Designing a nanobody against a YegP family protein

The target was a YegP family protein from a Flavobacteriales bacterium, and the sequence used may represent just one domain. Its modelled binding site consisted mostly of strands and loops, mixing hydrophobic side chains with charged ones.

Target sequence: MSTFELFRDTNNDLCFQLKTASGKVLLTSEGFESKAEAEEAIERAVSLAPEARSYERSRSEEGHGFTLQSYDGEIVATGELFATTGERDKAIEAVKDNAEEAEVVGYDR

Starting nanobody (VHH): QVQLQESGGGLVQPGGSLRLSCAASGTDLRRHTTGWYRQAPGKERELVASIALGDLIKYAESVEGRFTISRDNVKNTLYLQMNSLKPEDTAMYYCRDSYTESWGQGTQVTVSS

This is the structural model for those sequences.
Amino acid sequence: MSTFELFRDTNNDLCFQLKTASGKVLLTSEGFESKAEAEEAIERAVSLAPEARSYERSRSEEGHGFTLQSYDGEIVATGELFATTGERDKAIEAVKDNAEEAEVVGYDR
Amino acid sequence: QVQLQESGGGLVQPGGSLRLSCAASGTDLRRHTTGWYRQAPGKERELVASIALGDLIKYAESVEGRFTISRDNVKNTLYLQMNSLKPEDTAMYYCRDSYTESWGQGTQVTVSS
């Protein structure tokens, strides 16, 4: 079962990661001050995930990436980096395939 | 082909320190969430620490404040600095990025009282 995992980062902000059942990290959020804000961001990620226009592709020195964005341009979560655009696009498809059914787990740890 | 090779384990007394290293080849550790995992005898493998893109760092509750994960992007190496070691930290330690399917042999950490 894929999951949205909530956890605290080292700055004590709540963050989420979308993970596949095998533990592949598909999305990582920025930090939130409250659980309510983090859960609201998860709901936005779920609603945006099926829409092709929600994905902004990018390239950096480290590789090919993407963000999941609301239609006003606010970044909801960021994907990992890949050596090729093909691998990056497969990761986008994995977000689409996994986000709707993912369970929310973990928080305040 | 991706390889992650653990080293730096050993036998230490309680309160001691060790630094684990994970040398990567065939992949760039900056690209994926990477982390340290451990498995004690008779227990399931558990996450110890991970570092994600944007330097987002997560620790298991049992090690927070004692262990520090870091990454050297030039050497393509992940580290785990373990301080104030306790007998319950005894385990085989593994590094992994989230996209690697297999586990290496790991490096043994033994904290004997």
């Amino acid at each position: 079962m894929s999951t949205f995992e909530l956890f605290r980062d080292t700055n004590n902000d709540l963050c989420f990661q979308l993970k596949t059942a095998s533990g592949k990290v598909l999305l990582t959020s920025e930090g939130f001050e409250s659980k309510a804000e983090a859960e609201e961001a998860i709901e936005r990620a779920v609603s945006l995930a099926p829409e092709a226009r929600s994905y902004e592709r990018s390239r950096s020195e480290e590789g090919h990436g993407f963000t999941l964005q609301s239609y006003d341009g606010e970044i909801v979560a960021t994907g990992e980096l890949f050596a090729t655009t093909g691998e990056r696009d497969k990761a986008i498809e994995a977000v689409k395939d996994n986000a709707e059914e993912a369970e929310v787990v973990g928080y305040d740890r | 082909q991706v390889q992650l090779q653990e080293s730096g384990g050993g036998l230490v007394q309680p309160g001691g320190s060790l630094r684990l290293s994970c040398a990567a080849s065939g992949t760039d550790l900056r690209r994926h969430t990477t982390g340290w995992y451990r498995q004690a005898p008779g227990k399931e493998r558990e996450l110890v620490a991970s570092i994600a893109l944007g330097d987002l760092i997560k620790y298991a509750e049992s090690v927070e404040g004692r262990f520090t994960i870091s990454r050297d992007n030039v050497k393509n190496t992940l580290y785990l600095q373990m301080n104030s070691l306790k007998p319950e930290d005894t385990a085989m330690y593994y590094c992994r990025d989230s996209y690697t399917e297999s586990w290496g042999q790991g490096t043994q950490v033994t904290v004997s009282s």

However plausible they seem, all structures and binding effects here were computed, not measured. Numbering runs sequentially along each chain and follows no antibody scheme. In each round, a script made substitutions in the working design, meaning the best nanobody so far.

At the start, the nanobody's CDR1 lay against target E62, V25 and the loop from E80 to A83. CDR2 reached target E5, F7 and T10, among others, while CDR3 met target K24, V25, E80 and F82.

Round 1. Substituting D to T at position 28, R to H at position 31 and L to I at position 56 made predicted binding weaker. Position 28 had no stable contact either way. In CDR1, H31 kept the hydrogen bonds to the backbone of target E62 and L81 but lost the packing against F82 and A83. In CDR2, I56 still met target F7 but no longer D9 or C15. The salt bridge from framework E61 to target R109 also disappeared, and any of these losses could have mattered.

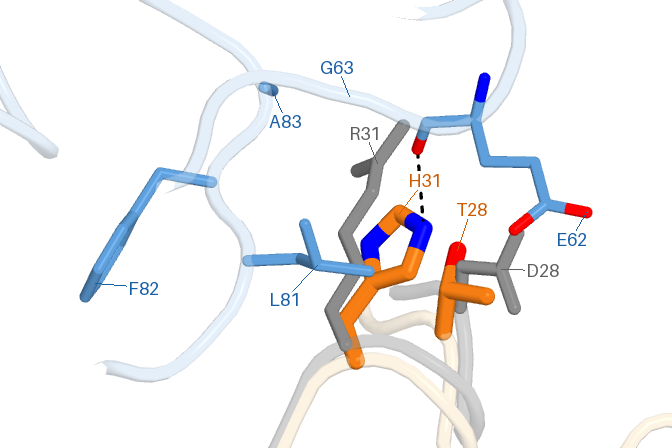
R to H at position 31 and D to T at position 28, with target E62, L81, F82 and A83; old side chains are gray, new ones orange and target residues blue. Throughout, dashed lines are the polar contacts of just the one model drawn; the text counts only contacts that most of the models share.

Round 2. With R to H at position 31, L to I at position 56 and Y to W at position 99, the nanobody was predicted to bind better, and it became the working design. In CDR3, Y99 had rested against target K24, E80 and F82. W99 kept K24 and F82 and reached L26 and A91, a largely hydrophobic patch that plausibly suited its larger ring. H31 retained the arginine's contacts this time, and I56 again met only target F7. Binder R96 and E101 gained hydrogen bonds to target S22, while binder R30 lost its salt bridge to target E62. The tryptophan's share was not isolated here.

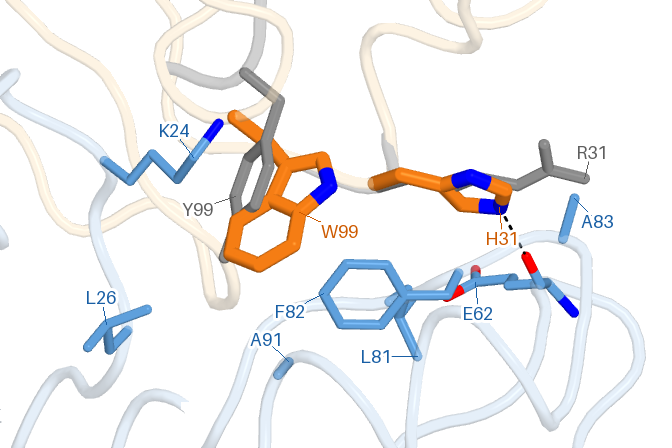
R to H at position 31 and Y to W at position 99, with target K24, L26, E62, L81, F82 and A91.

Round 3. Predicted binding was much weaker after L to G at position 53 and W to Y at position 99. L53 in CDR2 had leaned on target E80 and L81, whereas glycine, lacking a side chain, only grazed E80. The tyrosine fell short of target L26 and A91. Both substitutions removed packing, so both may have contributed.

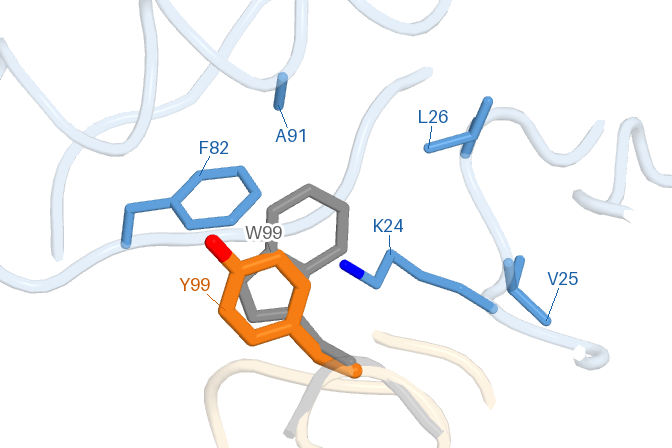
W to Y at position 99, with target K24, V25, L26, F82 and A91.

Round 4. Together, I to V at position 57, K to L at position 58 and S to Q at position 98 were predicted to diminish binding sharply. V57 preserved the contacts with target T10, and Q98 gained a backbone hydrogen bond with target V25. L58 stayed against target F7 but could not replace the lysine's salt bridge to E5, and binder H32 lost its packing with target E80. Leaving E5 without a polar partner was one possible cost.

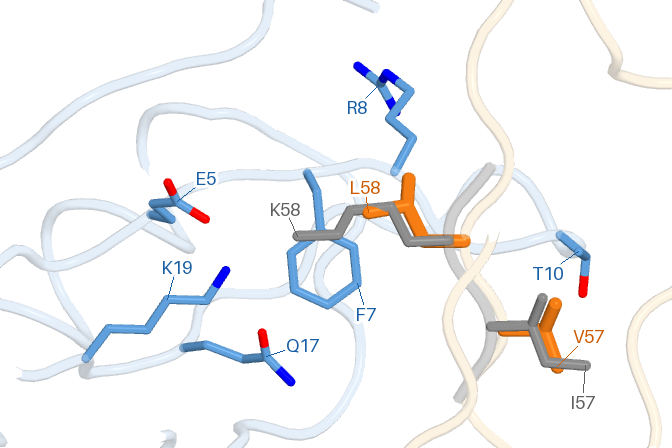
I to V at position 57 and K to L at position 58, with target E5, F7, T10 and K19.

Round 5. A variant with T to R at position 33 and E to Q at position 101 was predicted to bind far worse. It could not be placed reliably on the target, so its contacts were unknown. T33 in CDR1 had touched target V25 and hydrogen-bonded to E80, and E101 in CDR3 had formed a salt bridge with target K24. Arginine may have been too bulky, and glutamine lacked the charge for that bridge.

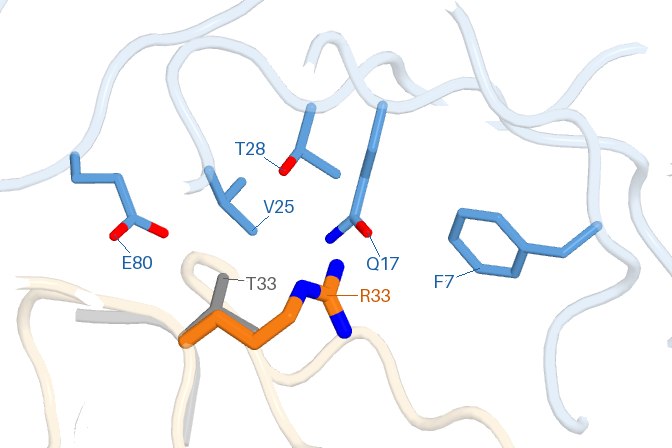
T to R at position 33, laid onto the earlier design's pose, with target F7, Q17, V25, T28 and E80.

Round 6. On its own, T to S at position 33 weakened predicted binding. Serine kept both the packing against target V25 and the hydrogen bonding to E80, so the contacts did not explain the result. Threonine's extra methyl group may have filled the space better or steadied the hydroxyl.

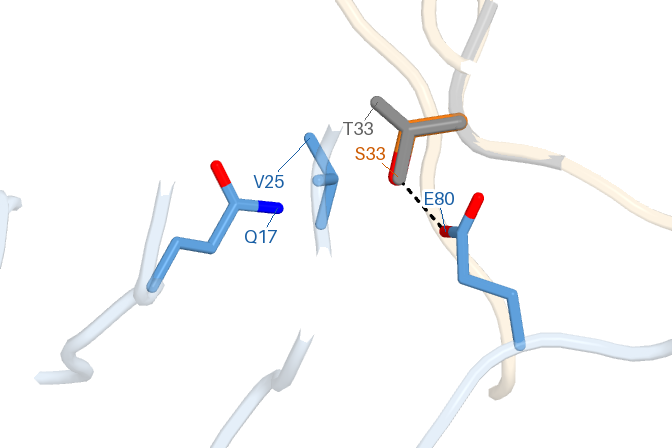
T to S at position 33, with target Q17, V25 and E80.

Round 7. The substitution R to Y at position 30 was predicted to boost binding and was carried forward. In the working design, this CDR1 arginine had only brushed target E62 and L81. Tyrosine settled against E62, suggesting that a fairly rigid ring served this loop better than a flexible side chain that no longer formed its salt bridge.

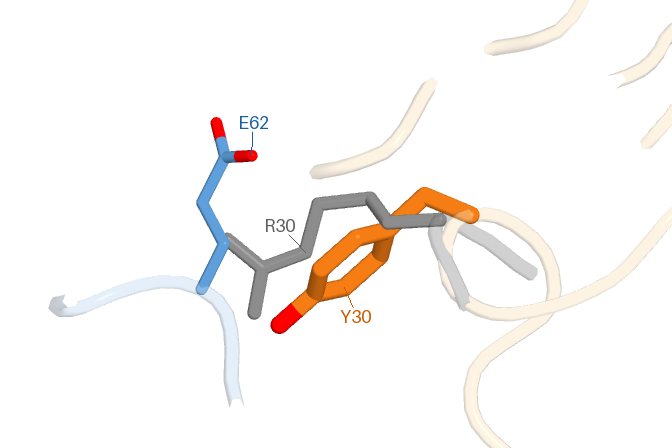
R to Y at position 30, with target E62.

Round 8. Predicted binding became far weaker with T to G at position 33, and no dependable bound structure emerged. Glycine offered no side chain to meet target V25 or E80, and it may also have loosened the end of CDR1.

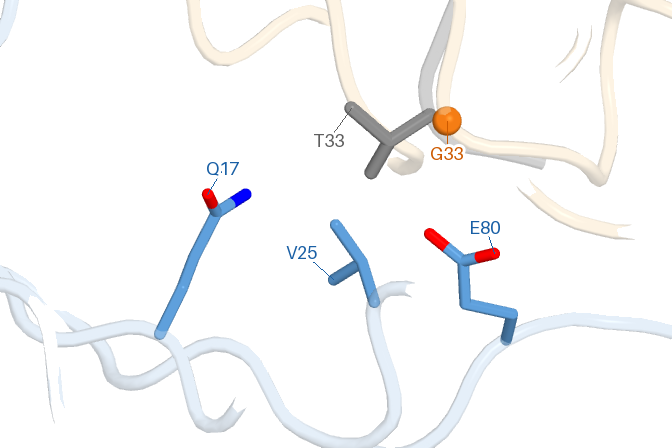
T to G at position 33, laid onto the earlier design's pose, with target Q17, V25 and E80.

Round 9. Combining H to K at position 31 with A to F at position 52 gave much weaker predicted binding. K31 held the hydrogen bonds to target E62 and L81 but lost contact with A83. F52 in CDR2, like the alanine, hardly reached target Q17 and T28. Such small contact changes did not account for so large a drop, though the bulky ring might have strained its own loop.

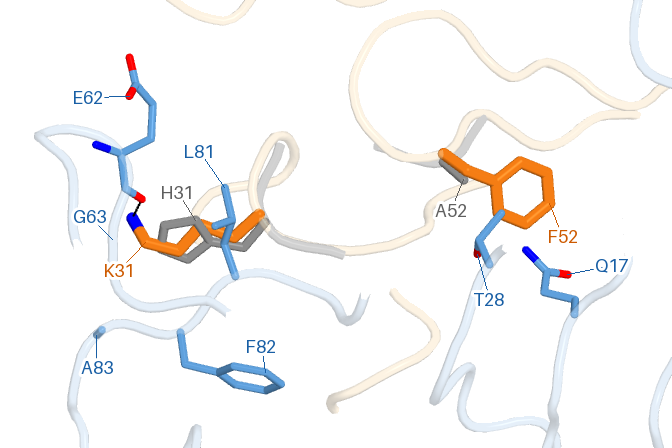
H to K at position 31 and A to F at position 52, with target Q17, T28, E62, L81 and A83.

Round 10. The nanobody was predicted to bind far worse with I to L at position 56 and E to K at position 101. Its placement on the target was uncertain. Previously, I56 had contacted target F7, and E101 had engaged target S22 and K24. Reversing the charge would have set a lysine beside target K24, making repulsion a reasonable suspect, although that substitution was not tested alone.

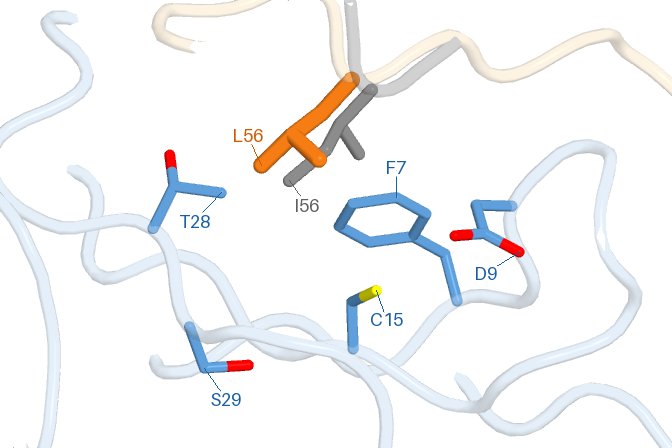
I to L at position 56, laid onto the earlier design's pose, with target F7, D9, C15 and T28.

Round 11. Pairing T to V at position 33 with S to P at position 98 was predicted to diminish binding greatly, and the modelled complex was too uncertain to read. Valine matched threonine's shape but had no hydroxyl for target E80. S98 had only skimmed target G23, K24, V25 and E80, yet proline there could have distorted the backbone beside binder W99.

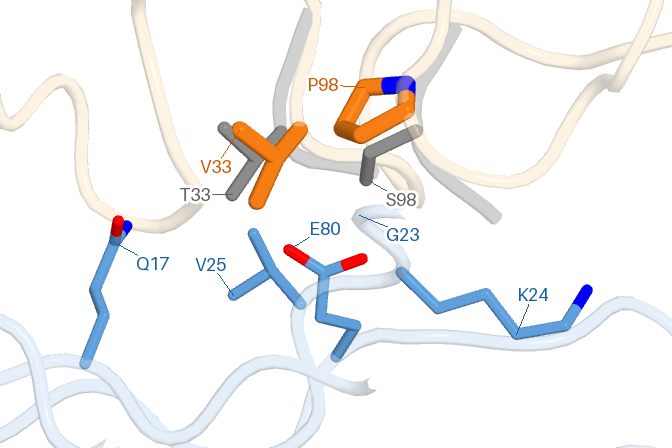
T to V at position 33 and S to P at position 98, laid onto the earlier design's pose, with target K24, V25 and E80.

Round 12. Substituting L to F at position 53 left predicted binding essentially unchanged. Phenylalanine covered target E80 and L81 as leucine had, while binder H31 and H32 lost their packing with target F82 and E80, respectively. The position seemed to tolerate a larger hydrophobic group without benefiting, and the working design kept leucine.

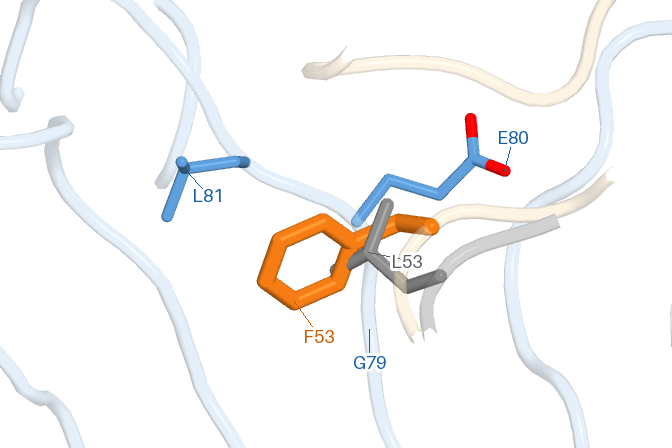
L to F at position 53, with target G79, E80 and L81.

Round 13. Made alone, the reversion W to Y at position 99 left predicted binding much weaker. Tyrosine still lay against target K24 and F82, and it hydrogen-bonded to the backbone of V25, but it lost the hydrogen bond to K24 and the packing with L26 and A91. This isolated the value of the tryptophan, which probably came from covering more of the hydrophobic patch.

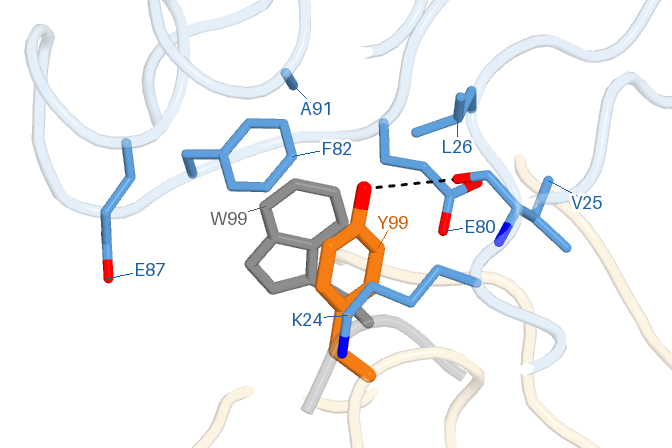
W to Y at position 99, with target K24, V25, L26, F82 and A91.

Round 14. With I to L at position 56, K to W at position 58 and W to Y at position 99, the design was predicted to bind much worse. No trustworthy arrangement was found for the complex. Losing W99 had already proved costly in the predictions, and removing the charge that paired binder K58 with target E5 may have added to the damage.

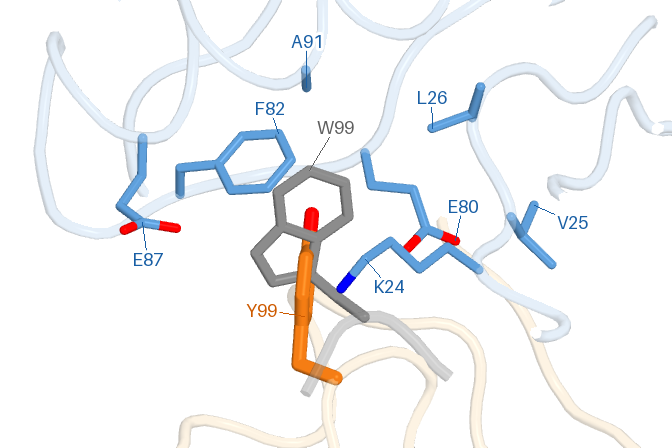
W to Y at position 99, laid onto the earlier design's pose, with target K24, L26, F82 and A91.

Round 15. Predicted binding was stronger after K to N at position 58 and Y to S at position 59, and both entered the working design. N58 stayed against target F7 and replaced the salt bridge to E5 with a hydrogen bond. Being neutral, it may have relieved repulsion from nearby target K19 while still giving E5 a partner, which leucine had not done. S59 gave up the tyrosine's contact with target T10. Elsewhere, binder S98 gained packing with target V25, and binder H32 lost its packing with target E80. Neither substitution could be credited separately.

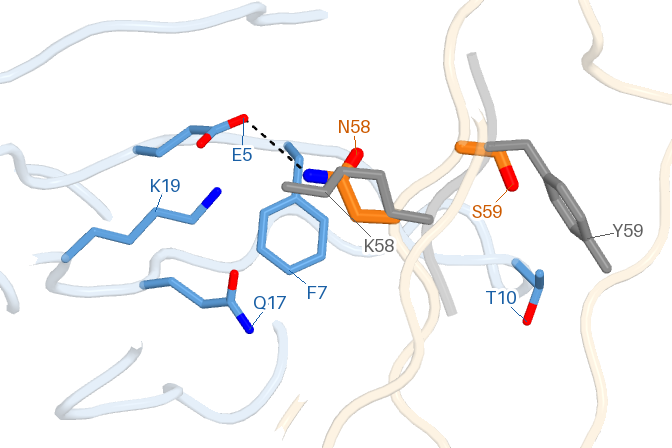
K to N at position 58 and Y to S at position 59, with target E5, F7, T10 and K19.

Round 16. The substitutions H to I at position 32 and W to I at position 99 were predicted to diminish binding severely, leaving the binding geometry unresolved. H32 had hydrogen-bonded to the backbone of target L81, and W99 had by now added a hydrogen bond to target E87. Isoleucine's side chain could make neither bond and was probably too small to span the tryptophan's patch.

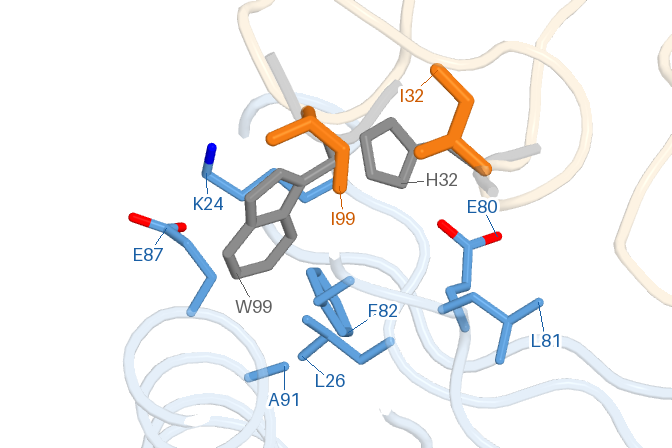
H to I at position 32 and W to I at position 99, laid onto the earlier design's pose, with target L26, L81, F82, E87 and A91.

Round 17. A variant carrying T to A at position 33, L to P at position 53 and S to A at position 98 was predicted to bind far worse. A33 kept its backbone hydrogen bond to target E80 but lost the one from the side chain. P53 met target E80 instead of L81, A98 made only glancing contact with target V25, and binder W99 lost its bond to target E87. The missing hydroxyl at position 33 was one plausible cause among several.

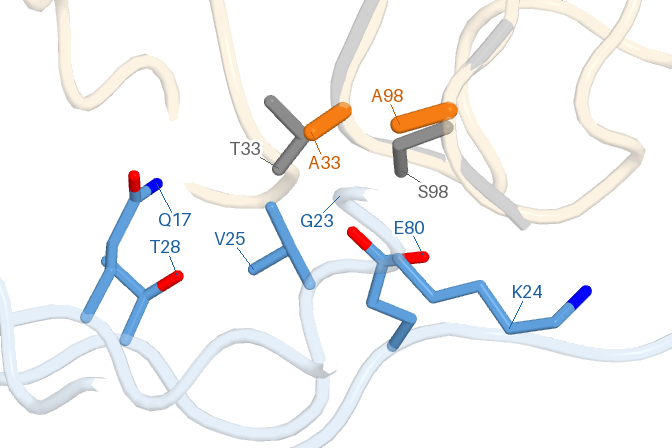
T to A at position 33 and S to A at position 98, with target K24, V25 and E80.

The best design overall came from round 15. It differed from the start by Y30, H31, I56, N58, S59 and W99, had a confidently modelled interface, and was predicted to bind far better than the starting nanobody.

Final sequence: QVQLQESGGGLVQPGGSLRLSCAASGTDLYHHTTGWYRQAPGKERELVASIALGDIINSAESVEGRFTISRDNVKNTLYLQMNSLKPEDTAMYYCRDSWTESWGQGTQVTVSS

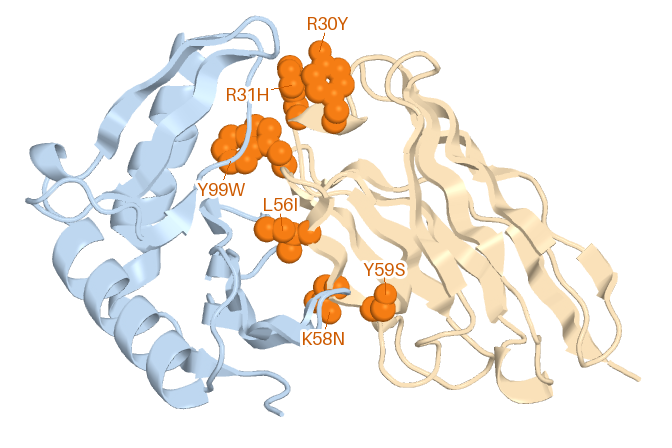
The whole final complex, with the target pale blue, the binder pale orange and the side chains that differ from the start as orange spheres.

For this target, the predictions most clearly favored tryptophan at binder position 99, spanning target K24, L26, F82 and A91, and threonine at position 33, touching target V25 and hydrogen-bonding to E80. They also preferred tyrosine to arginine at position 30, against target E62, and accepted leucine or phenylalanine at position 53, over target L81.

With less certainty, because the substitutions came in groups, they favored histidines at positions 31 and 32 along the backbone of target L81, a neutral polar residue at position 58 near target E5 and K19, and an acid at position 101 facing target K24. The changes to avoid were shrinking W99 and replacing T33, even with serine. Glycine or proline at position 53, a bulky ring at position 52, replacement of S98 and loss of the negative charge at position 101 also warranted caution, since each appeared only in combinations predicted to bind far worse.